# Design review: a minibinder against a Sphingomonadales antibiotic biosynthesis monooxygenase

This site on the antibiotic biosynthesis monooxygenase from Sphingomonadales sets aromatic rings, alanines and exposed backbone among arginines and aspartates. A binder must cover the nonpolar surface while accommodating charges of both signs. All structures and outcomes here are computed predictions, untested by experiment.

Target: MLATFFEWRIRPGRETQFREGWDAMTRLLLKENSHGSALFTNEAGHFCAFARWPDRAARDAAFAALAGTEIAAGPYDAMRDAMEREVQRMDLDLVSDLWCPPAPDPVNGRTP

Starting binder: NESDLETKESAKELLREKYAEFKEEFPDAGVAQDLMFFAFELNRAKDLEERRETMEAFAEFLEEAAARQ

The 69-residue binder docks mainly through its third helix, supported by its second. Each round edits the template, meaning the best design so far. Edited residues belong to the binder, and the partners they touch belong to the target.

## Round 1: Q33M and D34Y

In helix 3, Q33 rests against target R59, F63 and R89, while D34 forms a salt bridge with R89. The predicted call: far worse. No reliable pose emerges, possibly because R89 loses its acidic partner.

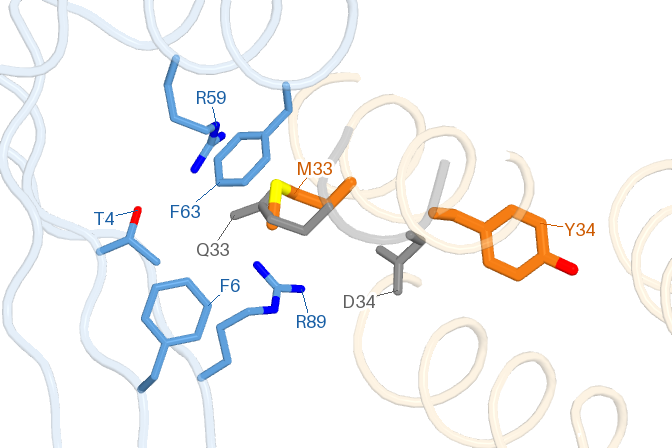
Q33M and D34Y near target R59, F63 and R89, with old side chains gray, new ones orange and target residues blue. Here and below, any dashes link polar atoms that lie close in one sampled model; the discussion ignores those that don't recur across predictions.

## Round 2: G30N and D34E

Loop residue G30 only grazes target R59 and D60, and D34 pairs with R89. With these edits, binding is predicted to be better. N30 hydrogen-bonds to target R59 and, through its backbone, to R89. E34 keeps the salt bridge despite nearby target E86. The added bonds may anchor the loop, though neither edit is tested alone. Both enter the template.

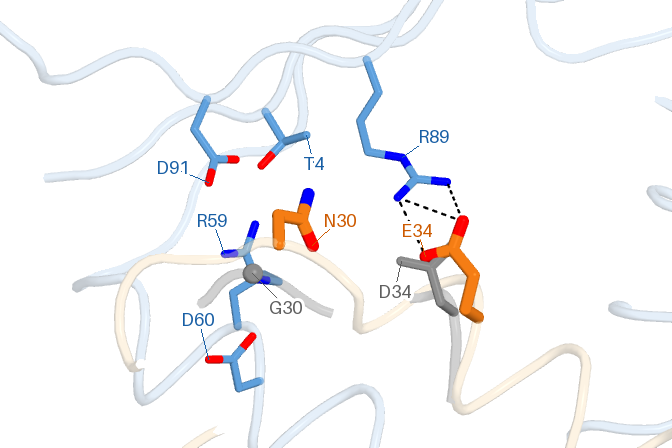
G30N and D34E beside target R59, D60 and R89.

## Round 3: A32Y and F40T

In helix 3, A32 touches target F63, and F40 spans A67, G68, A72, A73 and Y76. Computed verdict: a large loss. Y32 reaches target F6, R59 and F63, T40 retains only Y76, and binder R16 loses its hydrogen bonds. The bulky tyrosine may shift how the binder sits.

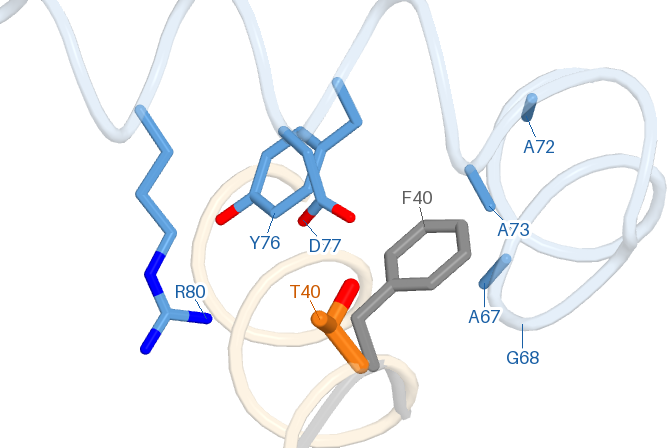
F40T beside target A72, A73 and Y76.

## Round 4: R16M and N30T

From helix 2, R16 hydrogen-bonds to the backbone of target A64 and A67, while N30 bonds to R59 and R89. The predicted call: far worse. M16 merely brushes A64, and T30 leans on target R56. Losing polar anchors at both positions plausibly explains the drop.

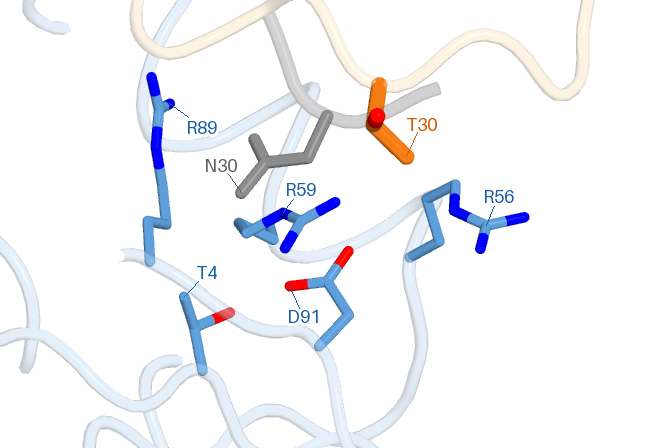
N30T near target R56, R59 and R89.

## Round 5: E34M and F37I

E34 pairs with target R89, and F37, a helical turn along, lies against R80. If both edits are made, binding is expected to be much poorer. The complex has no dependable pose. As in round 1, removing the acid is a suspect.

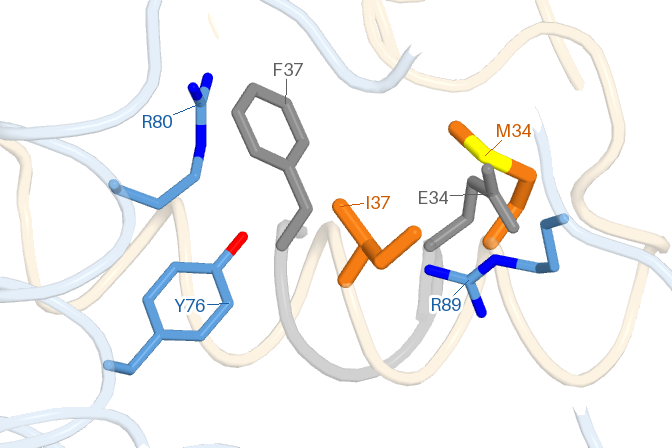
E34M and F37I with target Y76, R80 and R89.

## Round 6: R16K and E34L

R16 holds the target backbone at A64 and A67, and E34 offsets the charge of R89. Computed verdict: a large loss. The binder finds no clear placement. Lysine preserves the charge at 16, which casts suspicion on the neutral leucine.

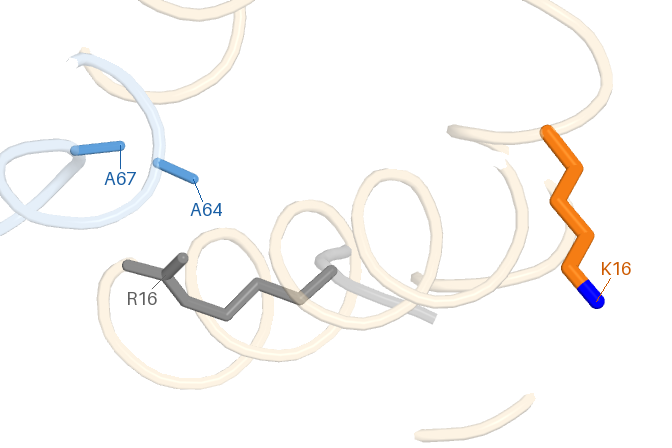
R16K, overlaid on the template's pose, near target A64 and A67.

## Round 7: N30G and F40S

N30 bonds to target R59 and R89, while F40 covers the patch between A67 and Y76. The predicted call: about the same, so the template stays. G30 gives up the loop's bonds, but S40 touches Y76 and hydrogen-bonds to target D77 and R80. These polar contacts may compensate for the losses.

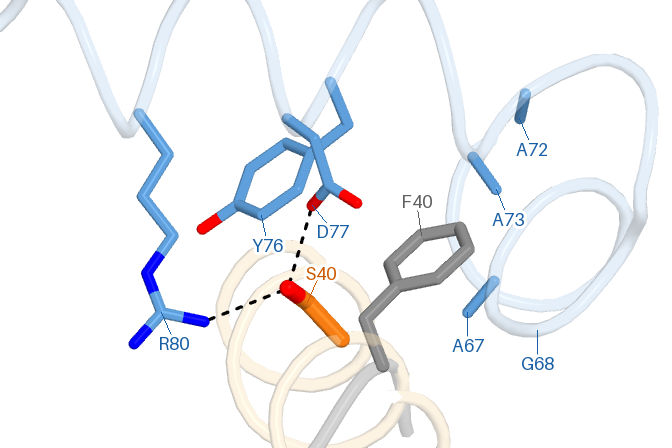
F40S with target Y76, D77 and R80.

## Round 8: N30S and A39G

N30 links the loop to target R59 and R89, and A39 sits on A67. With this pair, binding is predicted to be much poorer. S30 bonds to target R59 and D60 but lets go of R89, and G39 hardly reaches G68. Glycine removes a packing methyl group and may also loosen helix 3.

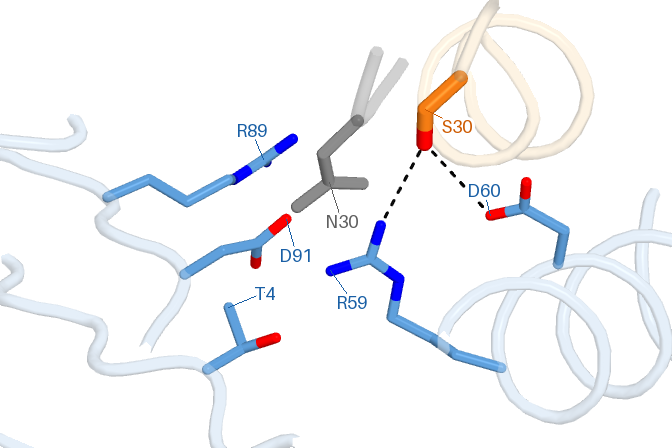
N30S beside target R59, D60 and R89.

## Round 9: N30E and E41Q

N30 engages target R59 and R89, and E41 in helix 3 forms a salt bridge with R80. Computed verdict: a large loss. E30 pairs with target R56 and R59 but approaches acidic D91, while Q41 has no lasting contact. Repulsion and lost R89 contacts may outweigh the new bridges.

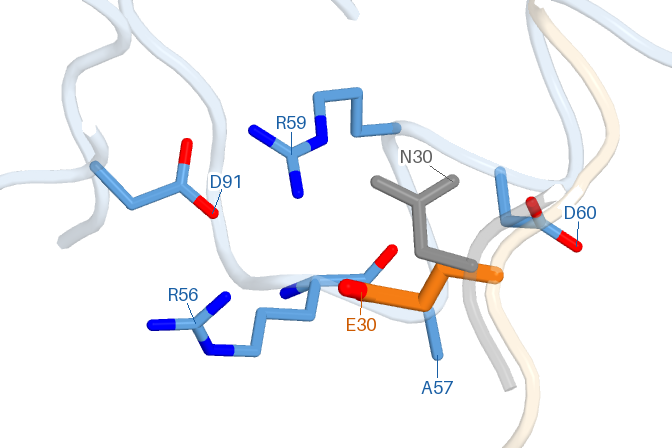
N30E near target R56, R59 and D91, with the old binder overlaid on the new pose.

## Round 10: Q33L and R44E

In the template, Q33 touches target F6 and F63 and hydrogen-bonds to R89. R44, further along helix 3, pairs with target D77 and lies against R80. The predicted call: far worse. L33 keeps the packing without the hydrogen bond, and E44 puts a negative charge beside D77. Turning attraction into repulsion probably contributes.

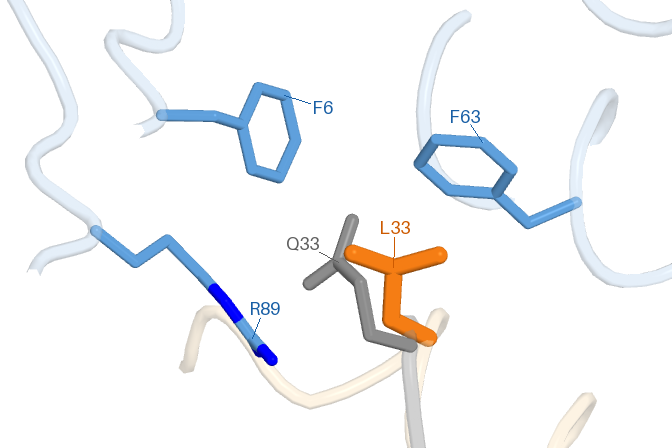
Q33L among target F6, F63 and R89.

## Round 11: L35I and F40M

L35 rests on target A64 and A67, next to the patch under F40. If these edits are made, binding is expected to be much poorer. M40 retains the ring's partners, but I35 scarcely meets A67, and binder R16 loses its bonds to the target backbone. Isoleucine, branched closer to the main chain, may fit this surface badly.

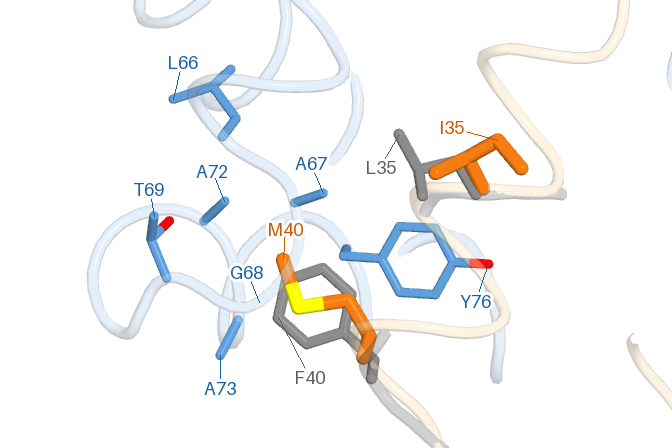
L35I and F40M near target A67, A72 and Y76.

## Round 12: A32W and E34W

A32 contacts target F63, and E34 pairs with R89. Computed verdict: a large loss. No trustworthy pose results. Crowding at 32 and the missing acid at 34 are both plausible causes.

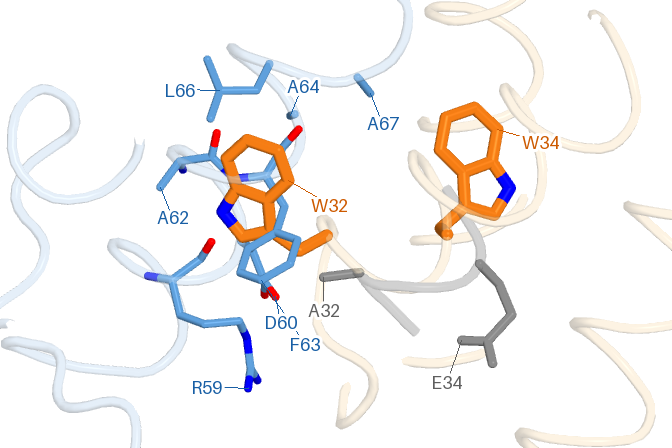
A32W and E34W, overlaid on the template's pose, near target R59, D60 and F63.

## Round 13: Q33K and F37D

Q33 meets target F6, F63 and R89, and F37 leans on R80. The predicted call: far worse. Both new residues hydrogen-bond to target Y76, and K33 pairs with E86 but brings positive charge close to R89. That repulsion and the lost aromatic packing may outweigh the gains.

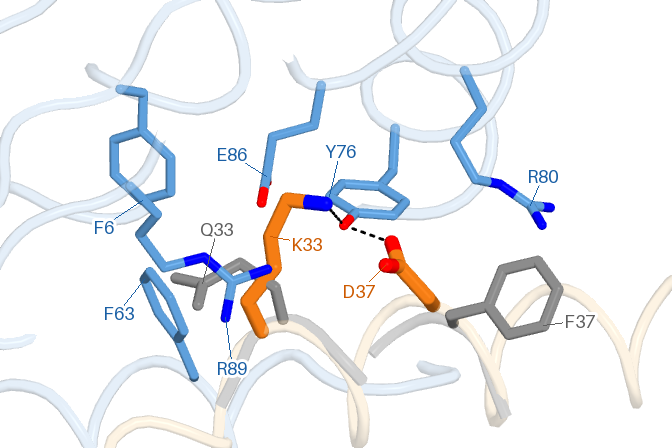
Q33K and F37D with target Y76, R80, E86 and R89.

## Round 14: Y19R and R44Q

Y19 in helix 2 skims target D60, while R44 pairs with D77. With both edits, binding is predicted to be much poorer. R19 gains no hold on D60, Q44 only grazes D77 and R80, and binder K12 and R16 lose their bonds to the target backbone. The missing D77 bridge is a likely contributor.

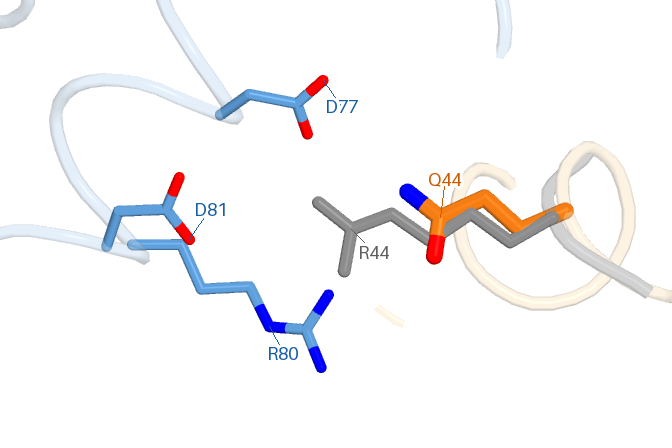
R44Q beside target D77, R80 and D81.

## Round 15: N30Y and F40E

N30 bonds to target R59 and R89, and F40 covers the alanine-rich patch by Y76. Computed verdict: a loss. Y30 trades hydrogen bonds for packing against target T4, R59, R89 and D91. E40 touches target Y76 and D77, where like charges probably exact a cost.

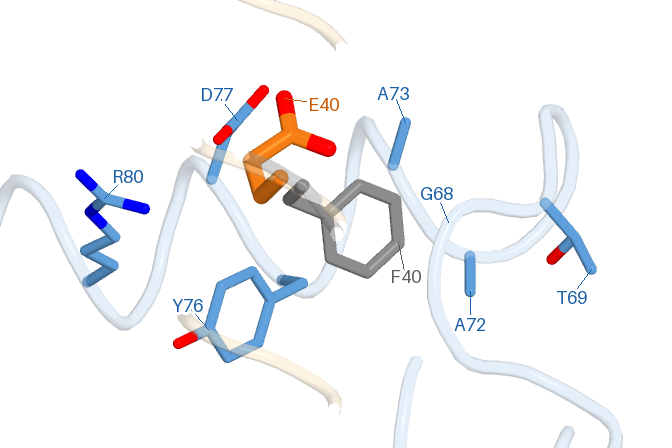
F40E near target Y76, D77 and R80.

## Round 16: K23L and A32S

K23 in helix 2 forms a salt bridge with target D60, and A32 touches F63. The predicted call: better. L23 now rests against D60, and S32 keeps the F63 contact. Binder Y19 hydrogen-bonds to the backbone of D60, and binder K12 settles on target G68, although binder E41 loses its bridge. Closer seating of helix 2 may explain the gain. Both edits enter the template.

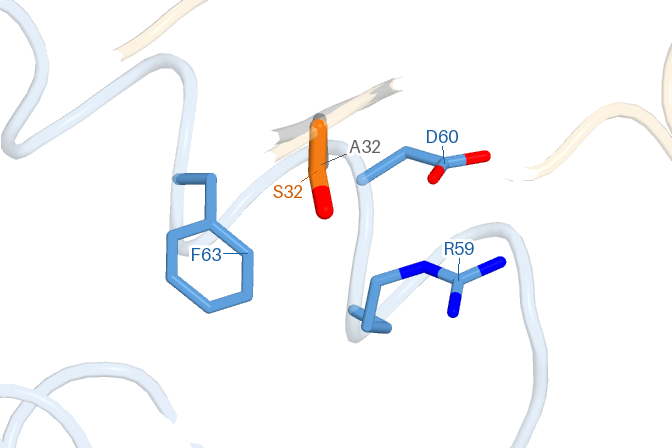
A32S beside target R59, D60 and F63.

## What this target wants

The best design carries K23L, G30N, A32S and D34E. It is predicted to bind far better than the start, with a confidently modelled interface.

Final binder: NESDLETKESAKELLREKYAEFLEEFPDANVSQELMFFAFELNRAKDLEERRETMEAFAEFLEEAAARQ

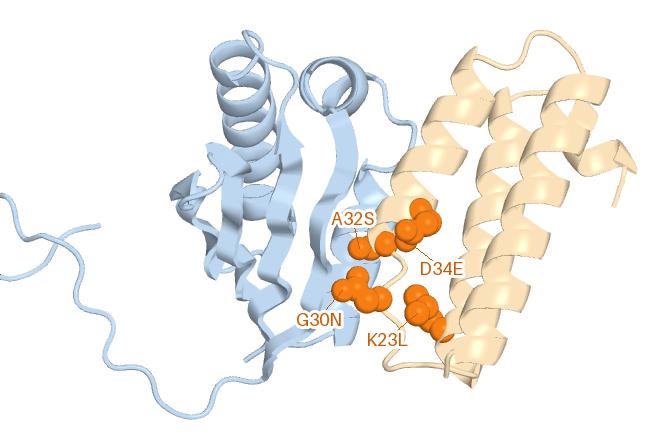
The final complex, with the target pale blue, the binder pale orange and side chains that differ from the start as orange spheres.

Because the edits come in pairs, preferences at single positions are inferences. The predictions most consistently favor an acid at binder position 34, facing target R89: every variant without one lacks a reliable pose. They also favor arginine at 44 opposite target D77, asparagine at 30 near target R89 and D91, glutamine at 33, and a small residue at 32 against target F63. Leucine at 23 works alongside serine at 32, so the salt bridge to target D60 appears dispensable.

Binder L35, M36, F37, A39 and F40 supply the central nonpolar packing, although position 40 accepts a hydrogen-bonding serine when paired with glycine at 30. The predictions disfavor large aromatics at 32, isoleucine at 35, glycine at 39, and new charges placed beside like charges at target D77, R89 or D91.